# Side-chain replacements in a nanobody against a Streptomyces anti-sigma factor antagonist

The target was an anti-sigma factor antagonist from Streptomyces, possibly a single domain of the full protein. Its site spanned helical segments and neighbouring loops, mixing nonpolar side chains with polar and charged ones.

Target sequence: MSENRTTSGPRPAPSEGGGTTVVALDGEIDMLSVDALAQRLDALTAGPRPDLVLDLRPATFIDCSGLGVLCRARNRTLARRGRLRLVAESTSFARLLRLSGLGGVFEVHRKLP

Starting nanobody sequence: QVQLVESGGGLVQAGGSLRLSCAASGSILRNNLMGWYRQAPGKQRELVAAINRGGESDYADSVKGRFTISRDNAKNTVYLQMNSLKPGDTAVYYCNLYLIPNGTIDYYWGQGTQVTVSS

Here is the predicted structure of the unmutated complex.
């Protein structure tokens, strides 16, 4: 009984089956949208050992304000001994990471793990 | 605290050129990325060009070959030379500075400067 529809508010689970939270980021991730995204990611990284995958493949644009939000989420996740992974295929995103001095900072995959 | 002051915008006929400048005031000792973004009426802000302290740059596909970003690290100033301007380049152009301190990014925006390209 797996449902593929998006549901809000995953329950914190102490069980061994605690799942990875996957968040798809679509559209433009820029200064108009980053505050709401930051609040959402703060909530998803507030608990112990967050396990978060940010899927950037649906995003049509991300600027340095978006990178800032990703860095914040990474820092919060690492502080709580969690894991943050990005899914991205765009060469322009990879170039933006390199230009920003963030090459190798994120765990980046080309497909959902 | 860093402040960004843009200049060089204006009204220009299609095919013409403009050069935008953005000077960062204050002490900037950290590694950084400077760049230009633009926002046309009814559209979201988009990256135009960015350049790091080592001189590596990137451009939006729509401006490649027409725009050139450069910087003067001694003056903490970034420039955008815009040639062969088209009406579709009409937008408010914003200067941006990212300070990259080991995994966190502090960023600053200018007030924006209007570029209007008429036919």
């Amino acid at each position: 009984m797996s449902e593929n529809r998006t549901t809000s508010g995953p329950r914190p689970a102490p069980s061994e089956g605690g799942g990875t939270t996957v968040v798809a980021l679509d559209g433009e991730i820029d200064m108009l949208s980053v505050d709401a995204l930051a609040q959402r990611l703060d909530a998803l990284t507030a608990g112990p050992r967050p396990d978060l995958v940010l899927d950037l493949r649906p995003a049509t644009f991300i600027d340095c304000s978006g990178l800032g939000v990703l860095c914040r989420a990474r820092n919060r996740t690492l502080a709580r001994r969690g894991r943050l992974r990005l899914v991205a295929e765009s060469t322009s995103f990879a170039r933006l990471l390199r230009l920003s001095g963030l090459g190798g900072v994120f765990e980046v995959h080309r497909k959902l793990p | 605290q860093v402040q960004l002051v843009e200049s060089g915008g204006g009204l220009v006929q299609a095919g013409g050129s403009l050069r935008l400048s953005c000077a960062a005031s204050g002490s900037i000792l950290r590694n950084n990325l400077m760049g230009w973004y633009r926002q046309a009426p009814g559209k979201q802000r988009e990256l135009v060009a960015a350049i790091n302290r080592g001189g590596e740059s990137d451009y939006a596909d729509s401006v490649k070959g027409r725009f050139t970003i450069s910087r003067d690290n001694a003056k903490n100033t970034v420039y955008l030379q815009m040639n062969s301007l088209k009406p579709g380049d009409t937008a408010v152009y914003y200067c941006n500075l990212y300070l990259i301190p080991n995994g966190t990014i502090d960023y600053y925006w200018g007030q924006g400067t209007q570029v209007t390209v008429s036919s």

Residues were numbered sequentially along each chain, not by an antibody scheme. Every structure and binding effect described here was computed, not measured. The starting nanobody had no reliable modelled placement on the target and served as the first working design.

## Mutant 1: L33I, S57T and G103Y

With L33I, S57T and G103Y, the complex was predicted to be tighter than with the starting nanobody. A defined binding arrangement appeared. I33 in CDR1 rested against target L99 and S100, while T57 in CDR2 grazed target L99. Y103 in CDR3 packed against target L102 and V105, and its backbone hydrogen-bonded to target N75. The added nonpolar contact plausibly helped, although no replacement could be credited alone. This mutant became the working design.

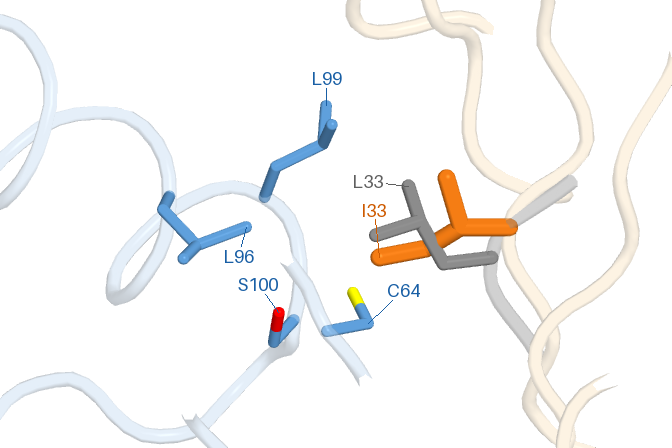
L33I beside target C64, L96, L99 and S100, with the old side chain gray, the new one orange and target residues blue. These views use one predicted model apiece and draw its polar contacts as dashes; only those that persist from model to model count as bonds in the text.

## Mutant 2: L99D

The L99D mutant's predicted affinity was maintained. Neither leucine nor aspartate at this CDR3 position made lasting contact with the target, which probably explained why the new charge was tolerated. The working design kept leucine.

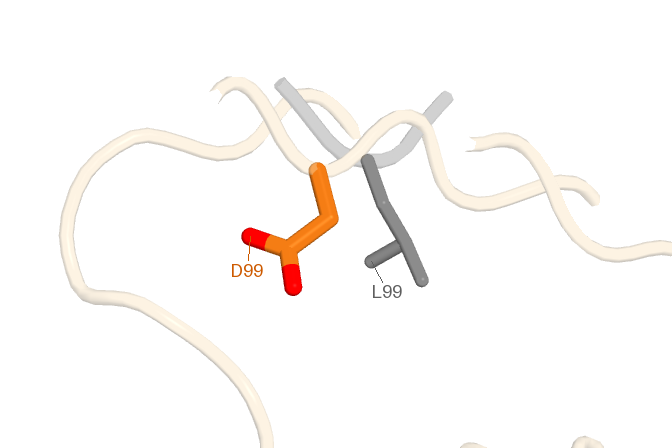
L99D, with no target residue close enough to draw.

## Mutant 3: Y98P, Y103F and I105L

Together, Y98P, Y103F and I105L were predicted to be strongly affinity-reducing. All lay in CDR3, where Y98 had packed against target C64 and S65, Y103 against target L102 and V105, and I105 against target L67, G68 and C71. The mutant had no dependable placement. Proline removed an aromatic ring and constrained the backbone, making it a plausible but unproven cause. The set was discarded.

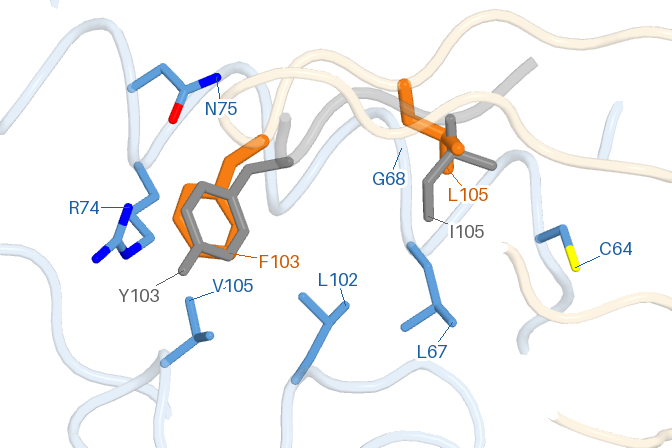
Y103F and I105L near target C64, L67, G68, R74, N75, L102 and V105.

## Mutant 4: Y103H

The complex bearing Y103H was predicted to be looser than with the working design, and could not be modelled with confidence. Histidine could in principle have kept the backbone hydrogen bond to target N75, so the likelier problem was a smaller, more polar ring against target L102 and V105. Tyrosine stayed.

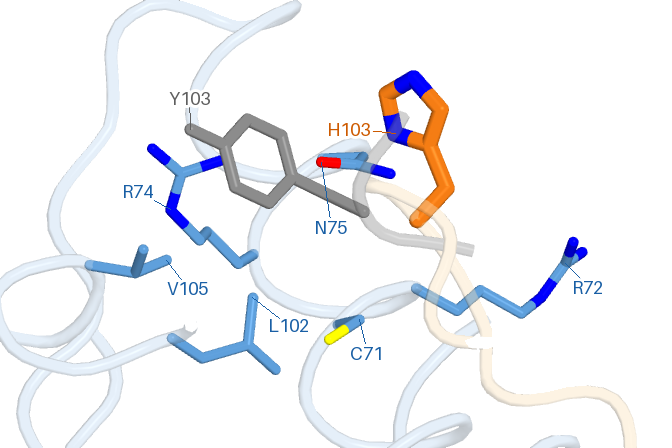
Y103H overlaid on the earlier design's pose, with target C71, R72, R74, N75, L102 and V105.

## Mutant 5: I105E

The I105E mutant's predicted affinity fell sharply, and no reliable arrangement remained. Isoleucine had covered target L67, G68 and C71, where the glycine left room for close approach to the helix. Glutamate would presumably have had to shed water there without a compensating positive charge. Isoleucine was retained.

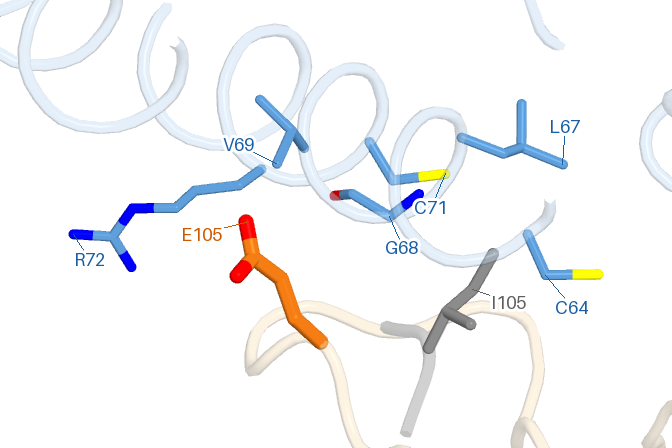
I105E near target C64, L67, G68, V69, C71 and R72.

## Mutant 6: Y107N

Y107N was an affinity-reducing replacement in the prediction. The CDR3 tyrosine had leaned on target S65, whereas the asparagine mutant could not be placed reliably. This comparison could not distinguish losing the ring from introducing a poorly suited amide. The working design was unchanged.

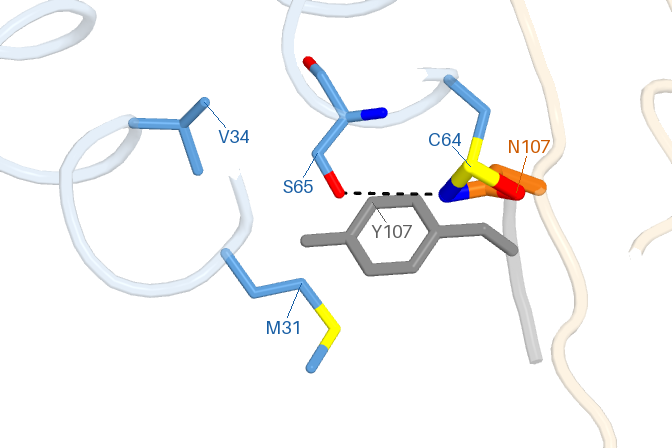
Y107N near target M31, V34, C64 and S65.

## Mutant 7: Y98N

With Y98N, the complex was expected to be looser than with the working design. Tyrosine had packed against target C64 and S65, and without it the binder's position became uncertain. Asparagine was probably too short and polar to cover the same surface, so Y98 was kept.

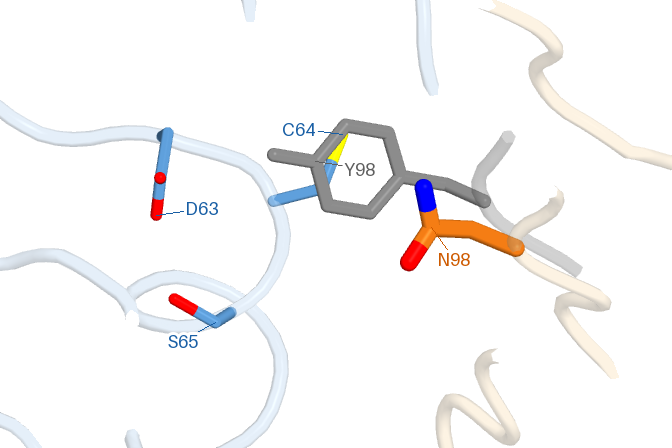
Y98N near target D63, C64 and S65.

## Mutant 8: Y107A

The Y107A mutant's predicted affinity increased. Alanine gave up the contact with target S65 and made no steady one of its own. Elsewhere, binder Y98 gained a hydrogen bond to target S65, and binder I100 gained packing against target L102. A small side chain may have let CDR3 settle more closely. The ring was evidently dispensable, suggesting that asparagine's earlier cost came from its own polarity or shape. This mutant became the working design.

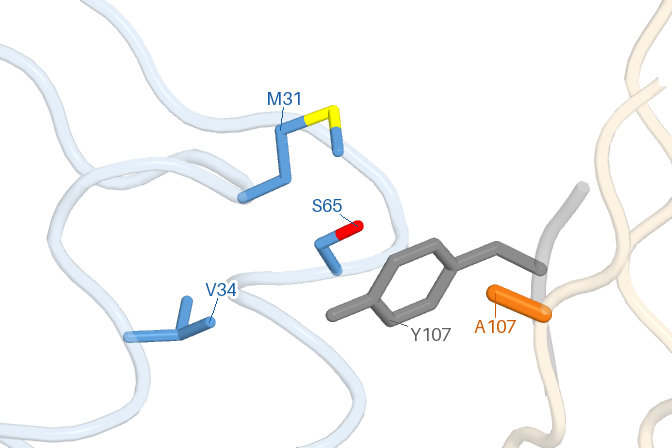
Y107A near target M31, V34 and S65.

## Mutant 9: Y98D, I100L and N102S

The CDR3 combination Y98D, I100L and N102S was predicted to reduce affinity greatly, and it left no trustworthy placement. Y98 had packed against target C64 and hydrogen-bonded to S65, I100 had rested on target S100 and L102, and N102 had only brushed target N75. Aspartate in place of the ring was a reasonable suspect, given Y98N, but was not isolated. None was kept.

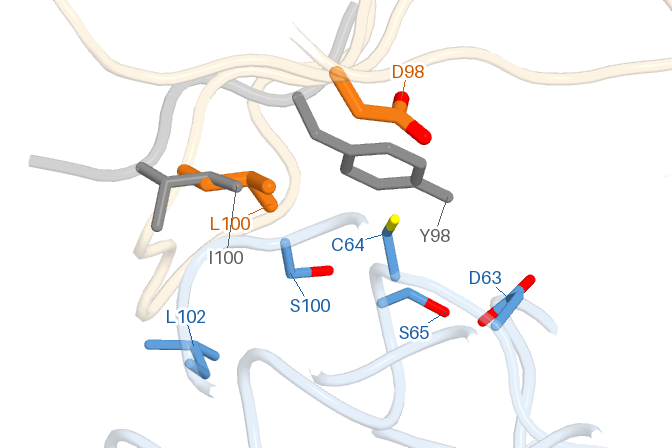
I100L and Y98D near target D63, C64, S65, S100 and L102.

## Mutant 10: R30S and E56D

The complex bearing R30S and E56D was predicted to be tighter than with the working design. Position 30 in CDR1 made no steady contact either way. In CDR2, E56 had packed against target R98 and formed a salt bridge with it, whereas the shorter D56 merely grazed target L99. Binder framework residues also lost contacts: Y37 its hydrogen bond to target D63, and R45 its packing on target M31. These losses did not explain the gain. Both replacements entered the working design.

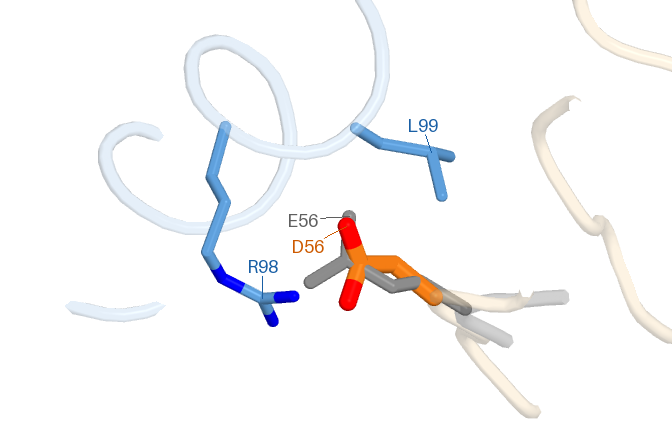
E56D near target R98 and L99.

## Mutant 11: L29A and S30R

With L29A and S30R, predicted affinity was essentially unchanged. Neither CDR1 position engaged the target steadily, before or after. Binder Y37 regained its hydrogen bond to target D63 without evident benefit, and the pair was not adopted.

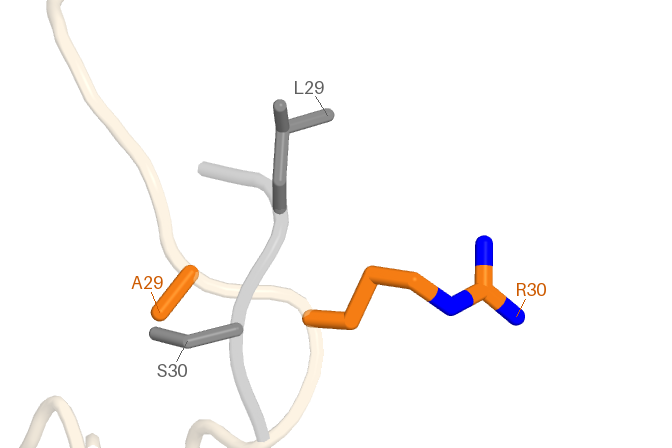
L29A and S30R, with no target residue within drawing distance.

## Mutant 12: N31Y and A50V

N31Y with A50V was strongly affinity-reducing in the model, and no arrangement was well supported. N31 in CDR1 had hydrogen-bonded to the backbone of target S100, while A50 in CDR2 had lightly touched target L99. Losing the amide or crowding either position could have been responsible. Both were dropped.

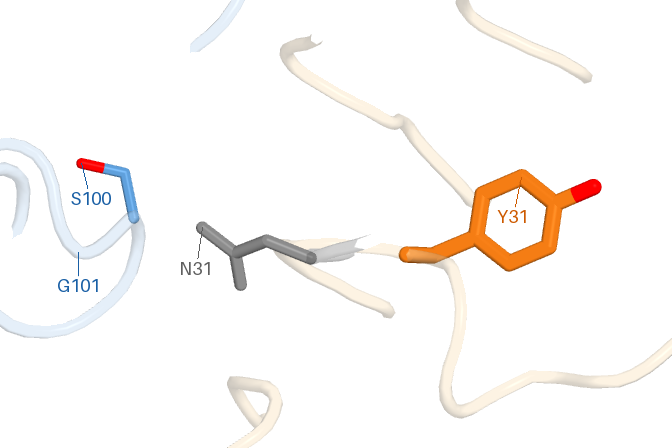
N31Y superimposed on the earlier design's pose, with target S100 and G101.

## Mutant 13: R53S, L99D and T104Q

The complex carrying R53S, L99D and T104Q was expected to be looser than with the working design. Binder positions 53 in CDR2 and 99 in CDR3 stayed out of steady contact, and Q104 skimmed target N75 as threonine had. Binder Y37 again hydrogen-bonded to target D63. The contacts offered no reason for the decline, and the set was left behind.

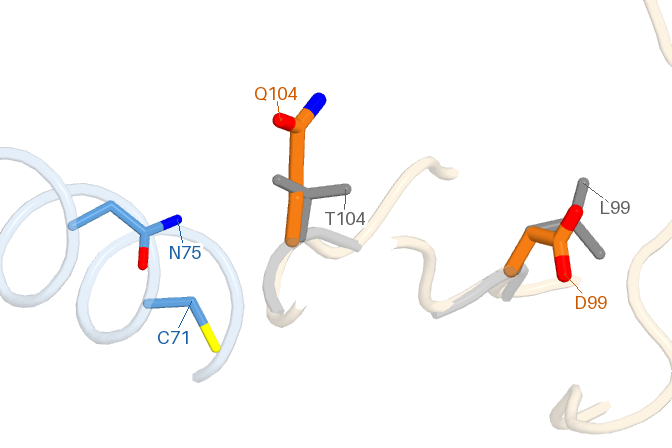
T104Q and L99D, with target C71 and N75.

## Mutant 14: D58F, I100F and N102S

The predicted affinity of the D58F, I100F and N102S mutant dropped steeply, with no reliable placement. Phenylalanine could not reproduce the salt bridge from D58 in CDR2 to target R95, and may have been too bulky where I100 met target S100 and L102. N102 had scarcely touched target N75. The effects could not be separated, and none was retained.

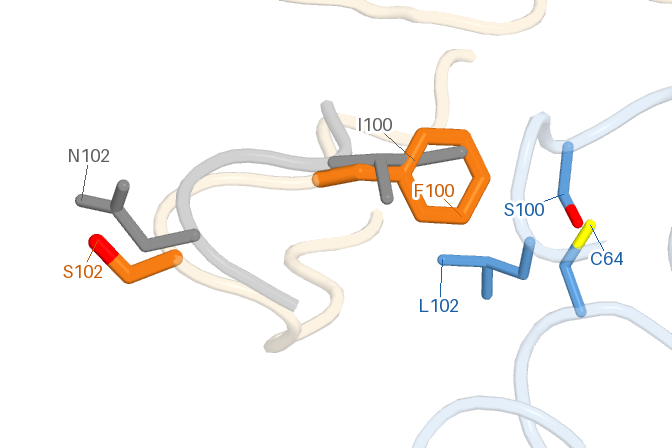
I100F and N102S near target C64, S100 and L102.

## Mutant 15: D56L and Y98R

D56L with Y98R was computed to be heavily affinity-reducing, leaving the binder's position unresolved. D56 had made only marginal contact with target L99, while Y98 had packed against target C64. Exchanging that ring for a flexible, charged chain may have hurt, as may removing an acid near target R98. The working design stood.

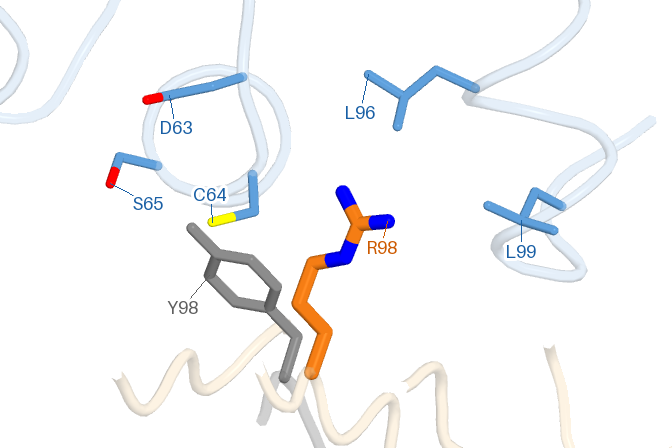
Y98R near target D63, C64, S65, L96 and L99.

## Mutant 16: N52V, Y98F and I105V

With N52V, Y98F and I105V, the complex was predicted to be much looser, and its geometry was uncertain. N52 in CDR2 had packed against target L99 and hydrogen-bonded to its backbone, a bond valine's side chain could not make. The other replacements trimmed a hydroxyl from the ring on target C64 and a carbon from the side chain on target L67, G68 and C71. Any could have contributed, and all were discarded.

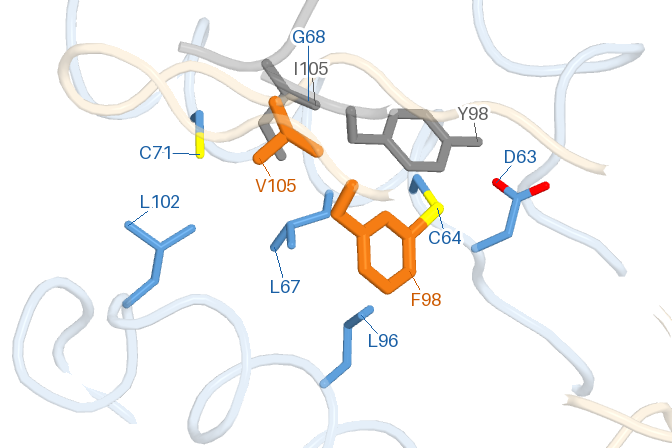
I105V and Y98F near target D63, C64, L67, G68, C71, L96 and L102.

## Mutant 17: N52D, T57P and I105L

The N52D, T57P and I105L mutant's predicted affinity decreased greatly, and it had no credible placement. Aspartate lacked the donor that N52 probably offered to the backbone of target L99. Proline constrained CDR2 where T57 had grazed that same leucine, and L105 changed the branching against target L67, G68 and C71. No single cause was established, and the set was not kept.

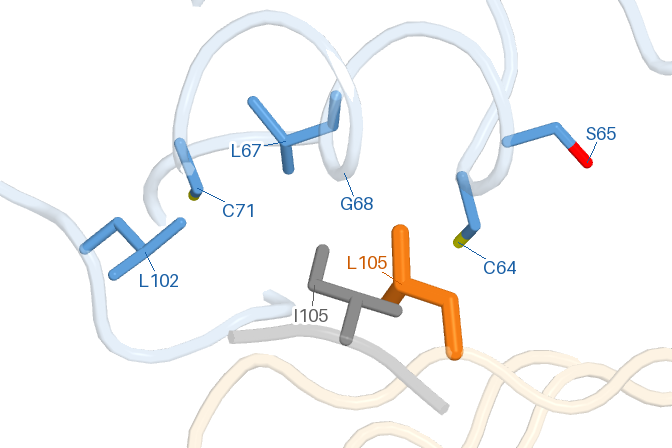
I105L near target C64, S65, L67, G68, C71 and L102.

## Mutant 18: L29A, S30R and L99D

In combination, L29A, S30R and L99D were predicted to be affinity-enhancing. None of these binder positions made steady target contact before or after. The CDR1 pair had been neutral without L99D, and L99D alone had been neutral in an earlier background. An indirect effect on loop shape was possible, but the contacts did not account for the gain. This mutant became the working design.

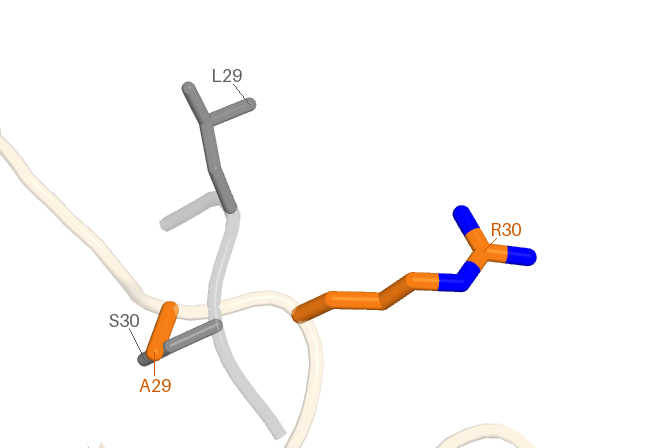
L29A and S30R, with no target residue near enough to show.

## Mutant 19: G54D and T104Q

The complex bearing G54D and T104Q was predicted to be about as tight as with the working design. Position 54 in CDR2 remained without steady contact, and Q104 lost threonine's faint touch on target N75. Both positions appeared peripheral, and neither replacement was carried forward.

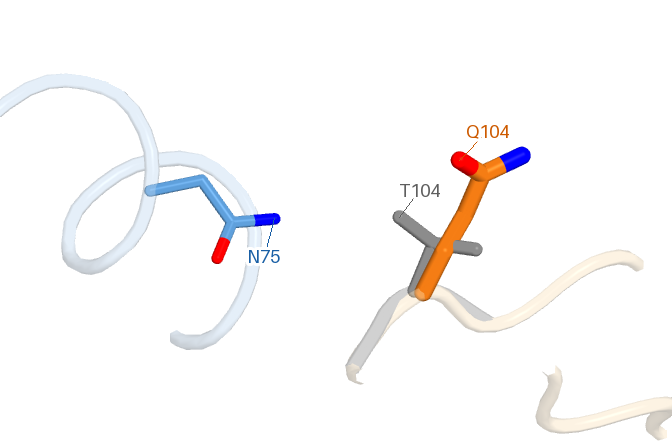
T104Q near target N75.

## The final design and what the target favored

Mutant 18 was the best overall, with far better predicted binding than the start and a moderately confident interface. It carried L29A, L33I, E56D, S57T, L99D, G103Y and Y107A, with position 30 restored to arginine.

Final sequence: QVQLVESGGGLVQAGGSLRLSCAASGSIARNNIMGWYRQAPGKQRELVAAINRGGDTDYADSVKGRFTISRDNAKNTVYLQMNSLKPGDTAVYYCNLYDIPNYTIDAYWGQGTQVTVSS

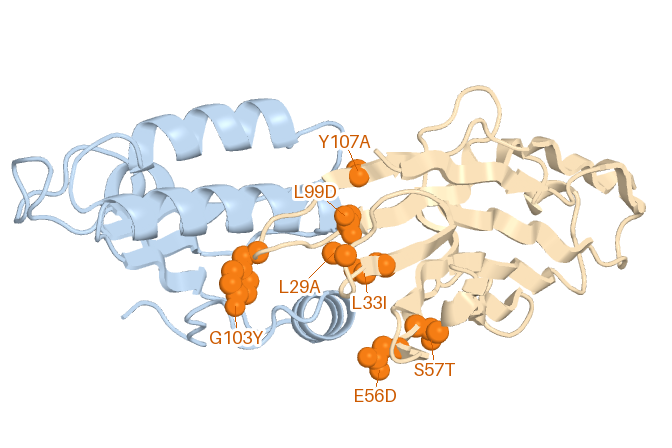
The final complex, with the target pale blue, the binder pale orange and side chains differing from the start shown as orange spheres.

The predictions favored aromatic and aliphatic packing from CDR3: Y98 on target C64, I100 on target S100 and L102, Y103 on target V105 with a backbone hydrogen bond to N75, and I105 on target L67, G68 and C71. Single replacements supported binder positions 98, 103 and 105 most directly.

Around that core, the final model placed binder I33 on target L99 and S100, with the amides of binder N31 and N52 bonding to the backbones of target S100 and L99, respectively. Binder D56 now formed a salt bridge with target R98, suggesting that an acid suited this edge. Framework Q44 and W109 rested on target L32 and M31, respectively.

The predictions favored keeping those amides and the shapes of binder I100 and I105, although that evidence came from combined replacements. At binder position 107 they favored alanine over tyrosine or asparagine. Most clearly, they argued against smaller polar side chains in place of binder Y98 or Y103, and against an acid in place of binder I105.